Biochemist: The target is the Mrp-family chromosome partitioning ATPase from Litoreibacter, which contains an Fe-S cluster.

Target sequence: MEHIPNTDELLRAAQRESTQGTDPVSSTPISDPSKSWLRLTETTLDPVALSRHHIKSAKPSPQSAPYDQLRTRMLSHMRAAGHKRVAITAPTRGCGSSTVTANLALSLARQSDLRVMVLDLNLRHPSLIRLFDLHAAGPRFSVLLGHRRNFDSTCLRIGDNLGLSLNPTPMDDAAERLAHAKTAALLDHIDRDFAPDITLLDLAALSPMDDAVAGLALADCALLVARADVSTRADVDIAERTIAEHSTCLGVVLNGCRHHGKGGA

Starting minibinder: MKKKRKYFIIEDLVELSDVASYLLENFGVGFYEVDGKEKAVYLTDDGRFQFPDADKEEFAAYLAKKLKKFEEK

Predicted structure:
Amino acid sequence: MEHIPNTDELLRAAQRESTQGTDPVSSTPISDPSKSWLRLTETTLDPVALSRHHIKSAKPSPQSAPYDQLRTRMLSHMRAAGHKRVAITAPTRGCGSSTVTANLALSLARQSDLRVMVLDLNLRHPSLIRLFDLHAAGPRFSVLLGHRRNFDSTCLRIGDNLGLSLNPTPMDDAAERLAHAKTAALLDHIDRDFAPDITLLDLAALSPMDDAVAGLALADCALLVARADVSTRADVDIAERTIAEHSTCLGVVLNGCRHHGKGGA
Amino acid sequence: MKKKRKYFIIEDLVELSDVASYLLENFGVGFYEVDGKEKAVYLTDDGRFQFPDADKEEFAAYLAKKLKKFEEK
């Protein structure tokens, strides 16, 4: 269905390379991430639409400052551990974890020397395309997990250093798709060919479905977004144990007191 | 042994100190400072995370209960 090398084509290519007798030069060149980023379709974000969705971190401001500090603390912890992939999840639905992901992504991207990749892996209930107010042709992530040409042709670049792989269409088989070997292969392709300094994985809530658990295996670490006046310590305890079984919890982001009436997403 | 849980308060954007996180986890209230002003996060009786600005009456009652237990020692 996707037109780029299937298993047989890859095997035949490997066979041709192995039968070439003389090899006075190095083999295949190492991928150049700068070229990979330039091939991504560029788009822009509408500041008015971002504001409607409580995405305030495109410019430094008092409203972006909470996310700028979270960015700095998160980078410090991740760099110390050699982590590059961070999952953003929540104990239960409605804690605003995707809003945190979107604001963190924009805050990180203001550091022009960072390559930032964002994947919407909340496949059952994708929301980042709505929060960024972007339209995309067809399902980006569900068409061919692990098929790099579909990723390369559908991922959007904002400015020079932010990549957004978003999903327009919900999927009922989210956990199964996240657990598939092709999904892990896609993340390896992104690491290799795009070399992001940080990859944000926007996951579903950890309860009640197992979608997010399937996604945690793809991450080096996770942030747990809890919501004031909704989330309990017991909710956080259960979620943190679940994260610890598959990854490393960086901490709990307590969200929402001042945003409760307006920002509850 | 118990892991120390790190808390990031998104609205004030503070990583709680180890002491504040310990107090929140074990005694139900943690204090922190923003711009020289002391603030708090607490656990309600039913275990919800809450900030004093959201429900000042509930927090005041919670503090009075905690202080009474301390004084009874």

Structural biologist: Structures and binding effects alike are evaluated in silico, by prediction rather than measurement.

Biochemist: The first round is L43→M, at a binder strand leucine resting against target R233. How does it alter the interaction?

Structural biologist: The predicted interaction is diminished, and the binder cannot be placed reliably. Branched leucine may support that arginine better than flexible methionine does. The starting design remains the current lead.

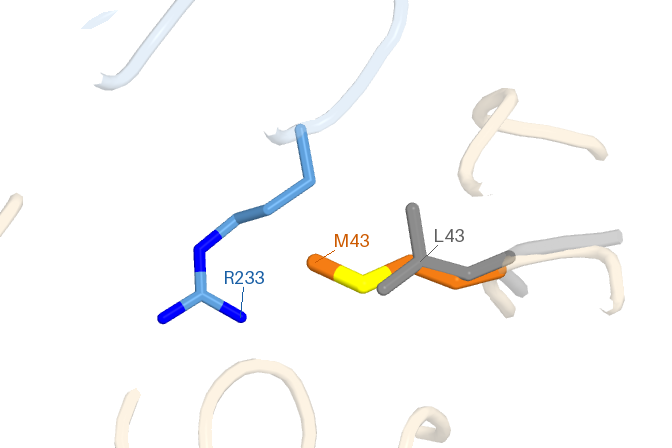
L43→M beside target R233, with the old side chain gray, the new one orange and the target blue. The close-ups each come from a single predicted structure, whose polar contacts are dashed; the discussion ignores those that don't recur across predictions.

Biochemist: Binder loop residue D46 only grazes target T232. True or not: D46→N would impair recognition?

Structural biologist: Not true; predicted recognition stays about steady. Asparagine grazes the same threonine, suggesting that the charge matters little here. The mutation is not kept.

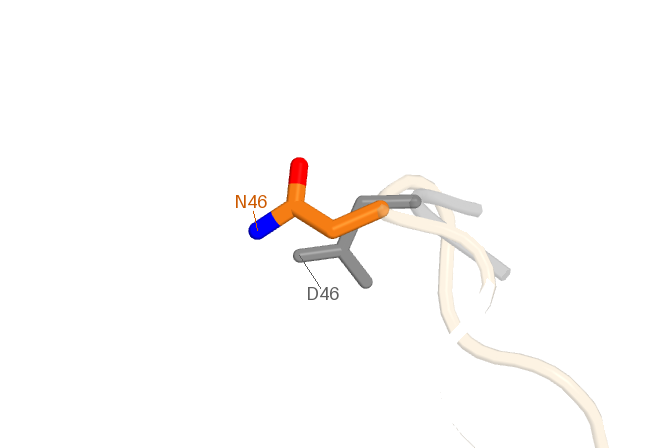
A close-up of D46→N, with no target residue near enough to draw.

Biochemist: Is E15→K/F49→Y likely to hurt? Binder E15 skims target R73 and H77. Binder F49 makes backbone hydrogen bonds with target D229 and S231 and nestles against T232, R233, V236 and L254.

Structural biologist: No, it is predicted to help, and becomes the current lead. Tyrosine preserves those contacts, while lysine lies against target R73. Binder D12 and D53 gain hydrogen bonds to target H259 and G261, respectively, though some packing elsewhere is lost. The added contacts may explain the gain, but neither mutation can be credited alone.

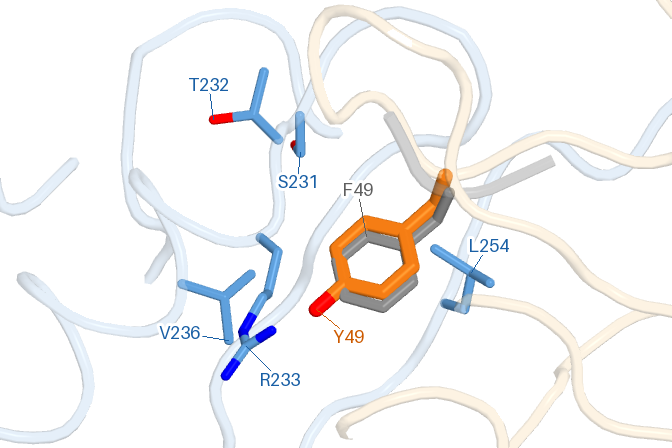
F49→Y among target S231, T232, R233, V236 and L254.

Biochemist: How does L13→G alter the interaction? This binder strand leucine leans on target A65 and P66.

Structural biologist: The modelled interaction is enhanced. Glycine forms a backbone hydrogen bond with target P62, and binder Y7 regains contact with target L254. Removing the side chain probably lets the backbones approach. L13→G joins the current lead.

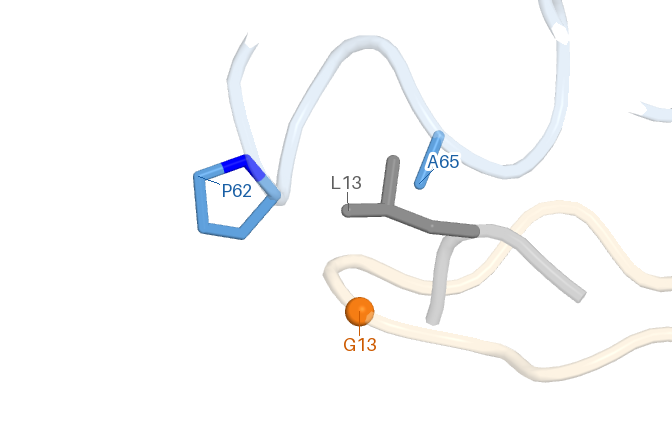
L13→G near target P62 and A65, with the old binder laid onto the new pose.

Biochemist: Would E11→T/L43→R impair recognition? Binder loop residue E11 brushes target P66 and H259, and binder L43 still meets target R233.

Structural biologist: Yes, predicted recognition is severely impaired, with no dependable binding mode, so both are dropped. An arginine beside target R233 could be repelled, although the threonine may contribute too.

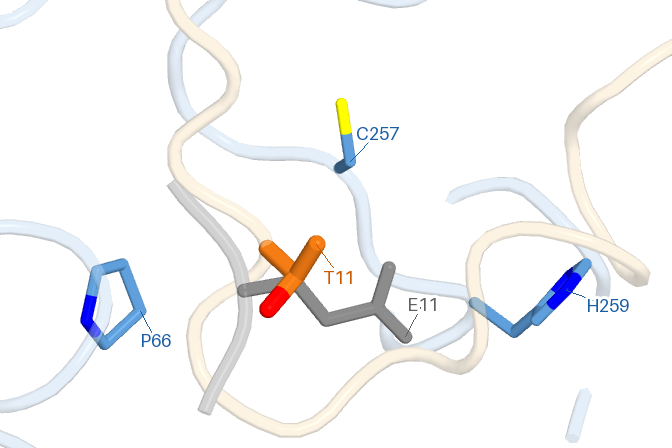
E11→T near target P66, C257 and H259.

Biochemist: Is R48→P/D53→E likely to hurt? Binder strand residue R48 forms a salt bridge with target D229, and binder loop residue D53 touches target H259.

Structural biologist: Yes, it is predicted to hurt badly, leaving the binder's placement uncertain. Proline removes the positive charge and lacks the backbone NH used in strand pairing, making it a plausible culprit. The current lead stands.

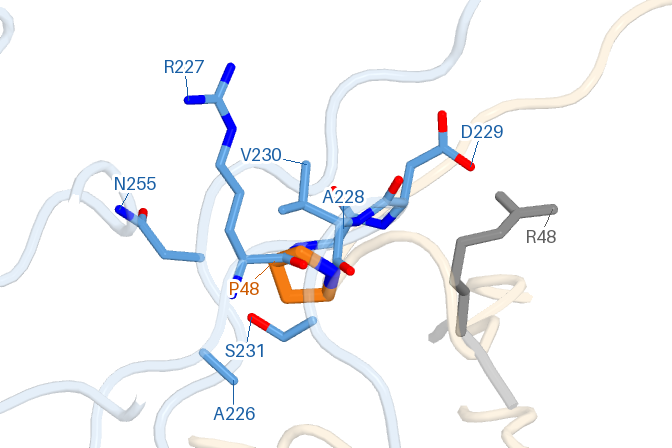
R48→P near target A228, D229 and S231, with the variant laid onto the earlier pose.

Biochemist: What does F8→V/E25→L/G47→Q do to the interaction? Binder F8 sits against target L70, R73, G251 and V253, pairing its backbone with V252 and L254. Binder helix residue E25 forms a salt bridge with target R233, whose backbone bonds to binder G47.

Structural biologist: The computed interaction is greatly diminished, and no convincing complex emerges. Valine may underfill the aromatic site, leucine cannot form a salt bridge, and glutamine may crowd a close backbone approach. These effects cannot be separated, and none of the mutations is kept.

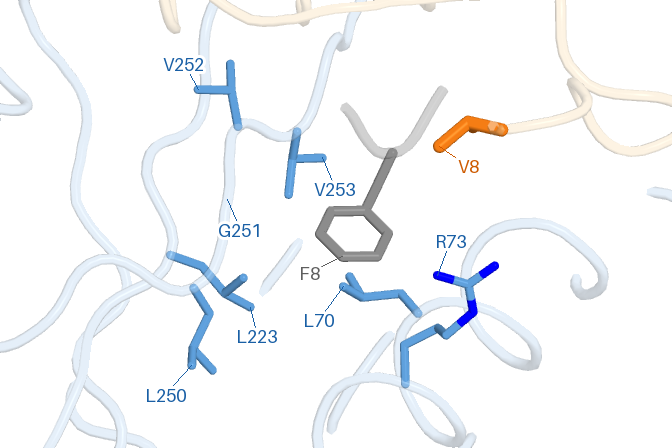
F8→V among target L70, R73, G251 and V253, overlaid on the earlier pose.

Biochemist: Would recognition suffer with E11→L/K15→D/L16→I? Binder E11 skims target P66 and H259, and binder K15 now just brushes target Q69. Binder loop residue L16 touches that glutamine and hydrogen-bonds to it through the backbone.

Structural biologist: Yes, predicted recognition suffers greatly. Binder L11 meets target C257 and H259, and binder D15 forms a salt bridge with target R73. However, binder I16 holds no steady contact, and binder D12 loses its salt bridge with target K56. The losses may outweigh the additions, and the current lead stays.

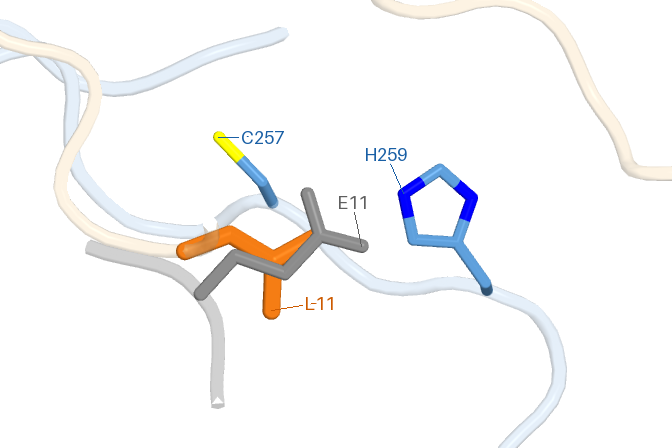
E11→L beside target C257 and H259.

Biochemist: Is K6→S/D53→A likely to hurt? Binder K6 pairs its backbone with target V252 and lies near the like-charged target R73. Binder D53 rests on target H259.

Structural biologist: No, the predicted interaction stays about the same. Serine retains the backbone bond, alanine has no lasting contact, and other contacts come and go. Neither original side chain seems essential, and the pair is not carried forward.

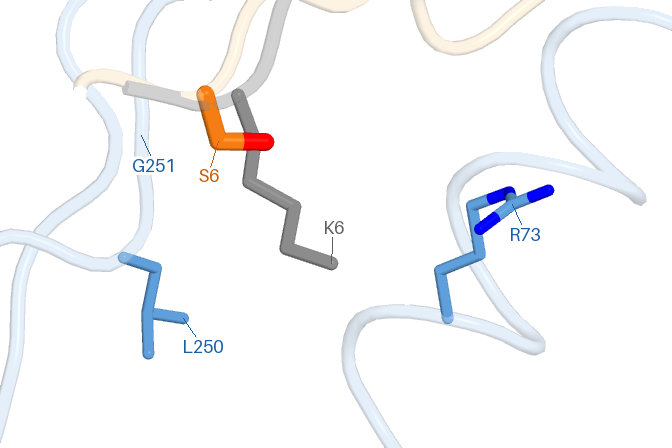
K6→S near target R73, L250 and G251.

Biochemist: How does D12→E/D46→I change the interaction? Binder loop residue D12 forms a salt bridge with target K56 and touches Q63, while binder D46 hardly reaches target T232.

Structural biologist: The predicted interaction is sharply diminished, without a trustworthy pose, so both are discarded. The old contacts do not readily explain this. Perhaps isoleucine strains a loop that accepts aspartate or asparagine, or the longer glutamate fits poorly.

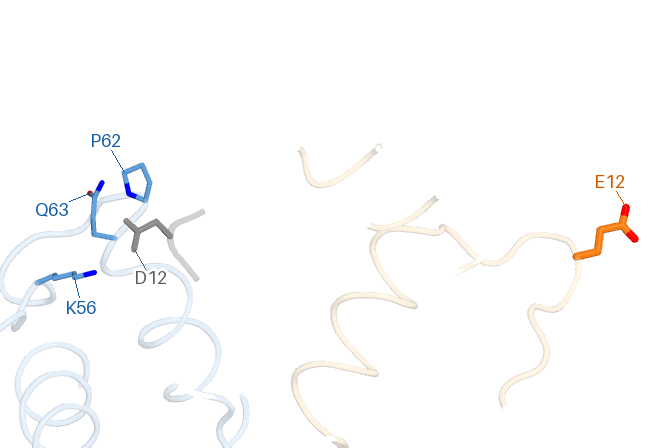
D12→E near target K56, P62 and Q63, overlaid on the earlier pose.

Biochemist: Binder strand residue K39 grazes target H259, and binder Q50 hydrogen-bonds to target D229. True or not: K39→I/Q50→R would impair recognition?

Structural biologist: True, predicted recognition is heavily impaired, and the binder has no clear placement. Arginine might seem suited to an aspartate, but it may be too long to reproduce glutamine's bond. The isoleucine could also be responsible. Neither is kept.

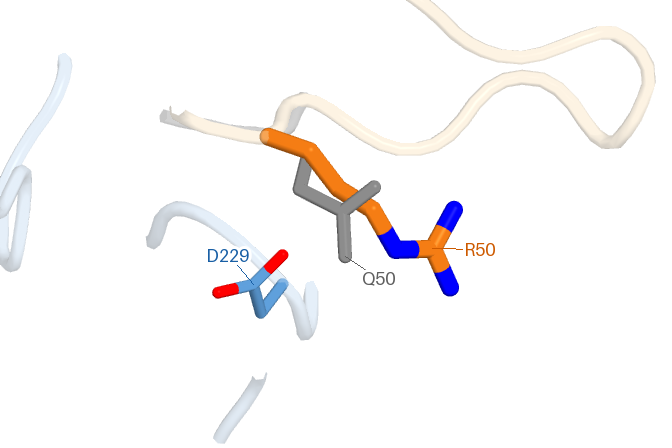
Q50→R beside target D229.

Biochemist: Is L16→V/E25→Q/Y49→F likely to hurt? Binder L16 contacts target Q69, binder E25 pairs with target R233, and binder Y49 lies against target T232, R233, V236 and L254.

Structural biologist: Yes, a large loss is predicted, with no reliable complex, so the current lead holds. Phenylalanine made the same contacts in the starting design, which tentatively points toward the β-branched valine or the lost negative charge. A role for tyrosine's hydroxyl remains possible.

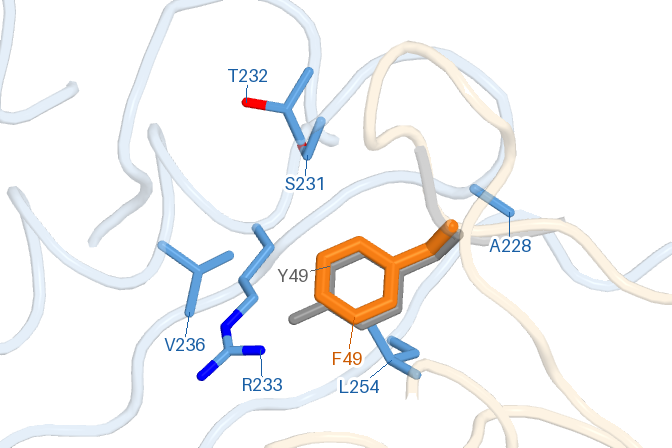
Y49→F among target T232, R233, V236 and L254.

Biochemist: How does F8→M/L16→F/F51→E alter the interaction? Binder F8 sits by target L70, R73 and V253, and binder L16 by target Q69. Binder loop residue F51 covers target A228, L254, C257 and H259.

Structural biologist: The modelled interaction is greatly diminished, and the pose is uncertain. Two aromatic contacts are replaced, one by a charge that is probably costly to bury against a largely nonpolar patch. Extra bulk at binder position 16 may also interfere. All three are dropped.

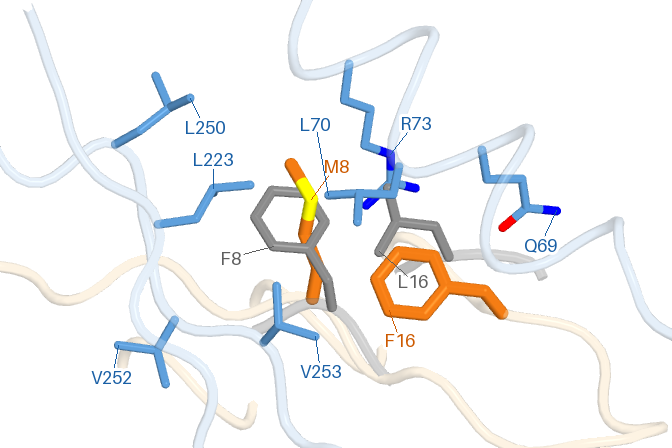
F8→M/L16→F near target Q69, L70, R73 and V253.

Biochemist: Would E11→K/F51→Y impair recognition? Binder E11 lightly touches target P66 and H259, and binder F51 occupies that patch around target A228 and L254.

Structural biologist: Yes, predicted recognition is far poorer, with no credible binding mode. The patch may have no room or partner for a hydroxyl, though the charge reversal could matter as much. The current lead is unchanged.

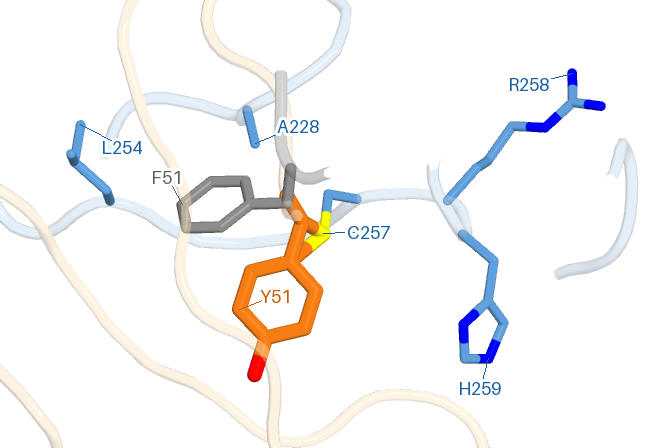
F51→Y among target A228, L254, C257 and H259.

Biochemist: Is D12→S likely to hurt? That binder aspartate contacts target K56 and Q63.

Structural biologist: No, the interaction is expected to stay about the same. The pose shifts, serine merely skims target P66, and binder F8 and K15 gain contacts with target Q69 and R73, respectively, as others lapse. The salt bridge seems dispensable, perhaps because the shift compensates. The mutation is not adopted.

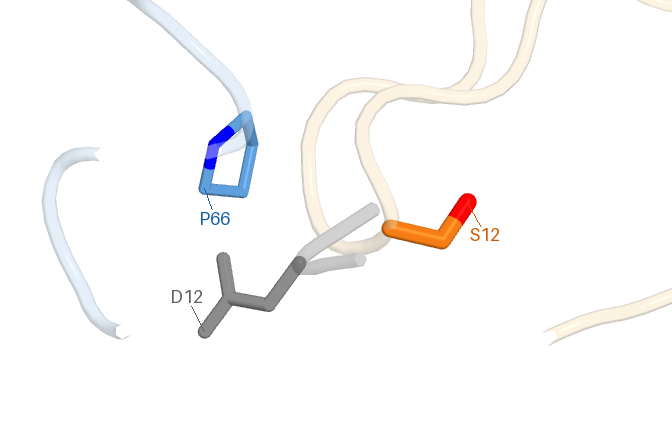
D12→S near target P66, with the old binder laid onto the new pose.

Biochemist: What does G13→S/F51→L do to the interaction? Binder G13 bonds to the backbone of target P62, and binder F51 lies over target A228, L254, C257 and H259.

Structural biologist: The computed interaction is much diminished, leaving no dependable pose. Even a small side chain may obstruct glycine's close approach, and leucine may cover the patch less well than a flat ring. Both are set aside.

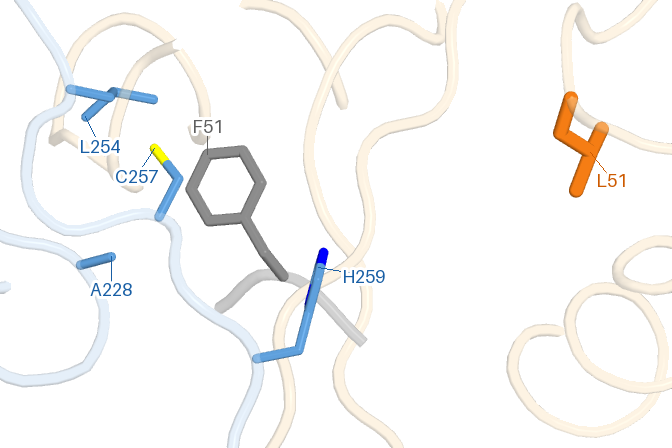
F51→L among target A228, L254, C257 and H259, overlaid on the earlier pose.

Biochemist: Would I10→L/E11→D/E25→D impair recognition? Binder loop residue I10 touches target P66, Y67, V253, L254 and N255. Binder E11 grazes target P66 and H259, and binder E25 has its salt bridge with target R233 but lies near the like-charged target D237.

Structural biologist: No, predicted recognition improves, and this becomes the current lead. In a shifted pose, binder L10 meets target Y67, V253 and N255 and retains a backbone bond to L254. Binder D11 settles against target G256. Binder D25 touches and hydrogen-bonds to target R233, without the salt bridge or the close approach to target D237. Shorter acids may fit better and ease repulsion, but no single mutation is isolated.

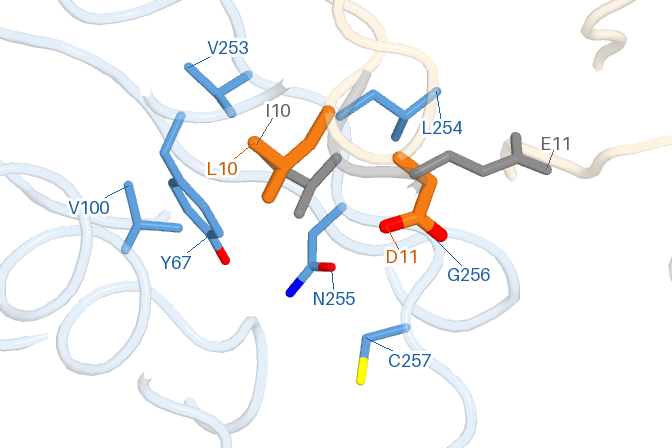
I10→L/E11→D near target Y67, V253, L254, N255 and G256.

Biochemist: Is R5→Y/F8→M/D11→E likely to hurt? Binder loop residue R5 forms salt bridges with target D237 and E240. Binder F8 meets target Q69, L70, R73 and V253, and binder D11 touches target G256.

Structural biologist: Yes, it is predicted to hurt severely, and the binder cannot be positioned with confidence. Losing the salt bridges and the phenylalanine ring could each contribute, as could lengthening the acid. None is kept.

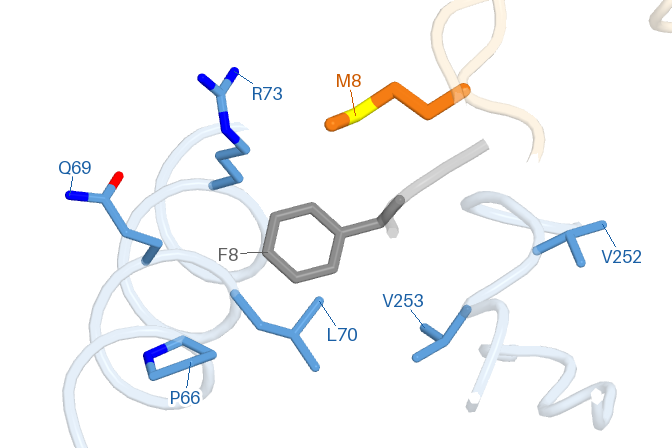
F8→M among target Q69, L70, R73 and V253, overlaid on the earlier pose.

Biochemist: Which design comes out best overall?

Structural biologist: The one carrying I10→L/E11→D/L13→G/E15→K/E25→D/F49→Y. Its predicted binding is far better than the starting design's, and its interface is modelled with confidence.

Final sequence: MKKKRKYFILDDGVKLSDVASYLLDNFGVGFYEVDGKEKAVYLTDDGRYQFPDADKEEFAAYLAKKLKKFEEK

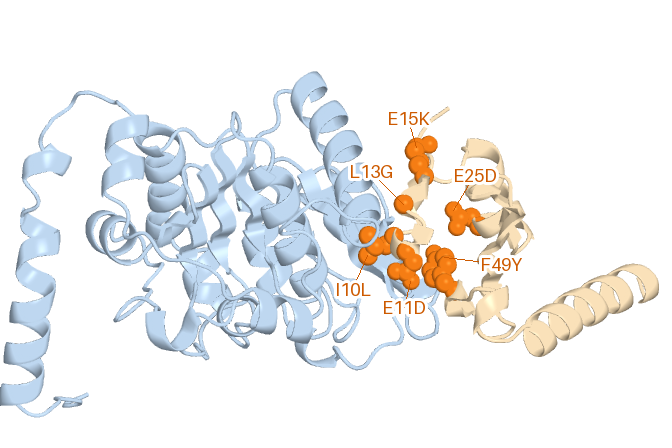
The whole final complex, with the target pale blue, the binder pale orange and side chains that differ from the start as orange spheres.

Biochemist: What does this target want from a binder?

Structural biologist: The predictions favor two stretches of backbone pairing: binder positions 6, 8 and 10 with target V252 and L254, and binder positions 47 and 49 with target D229, S231 and R233. Around them, the favored binder has phenylalanines at 8 and 51, tyrosine at 49, and leucines at 10 and 43 for packing, plus glycine at 13.

The favored polar arrangement places binder R5 by target D237 and E240, binder R48 and Q50 by target D229, and binder K15 along target R73. Short acids at binder positions 11 and 25 face target G256 and R233, respectively. Binder positions 6, 12, 46 and 53 tolerate the small, uncharged replacements tried.

The predictions argue against replacing the binder's phenylalanines at 8 and 51, putting methionine or arginine at 43, or introducing proline into the pairing strand. Most of these preferences come from combined mutations and remain tentative; the clearest are glycine over leucine at binder position 13 and leucine over methionine at 43.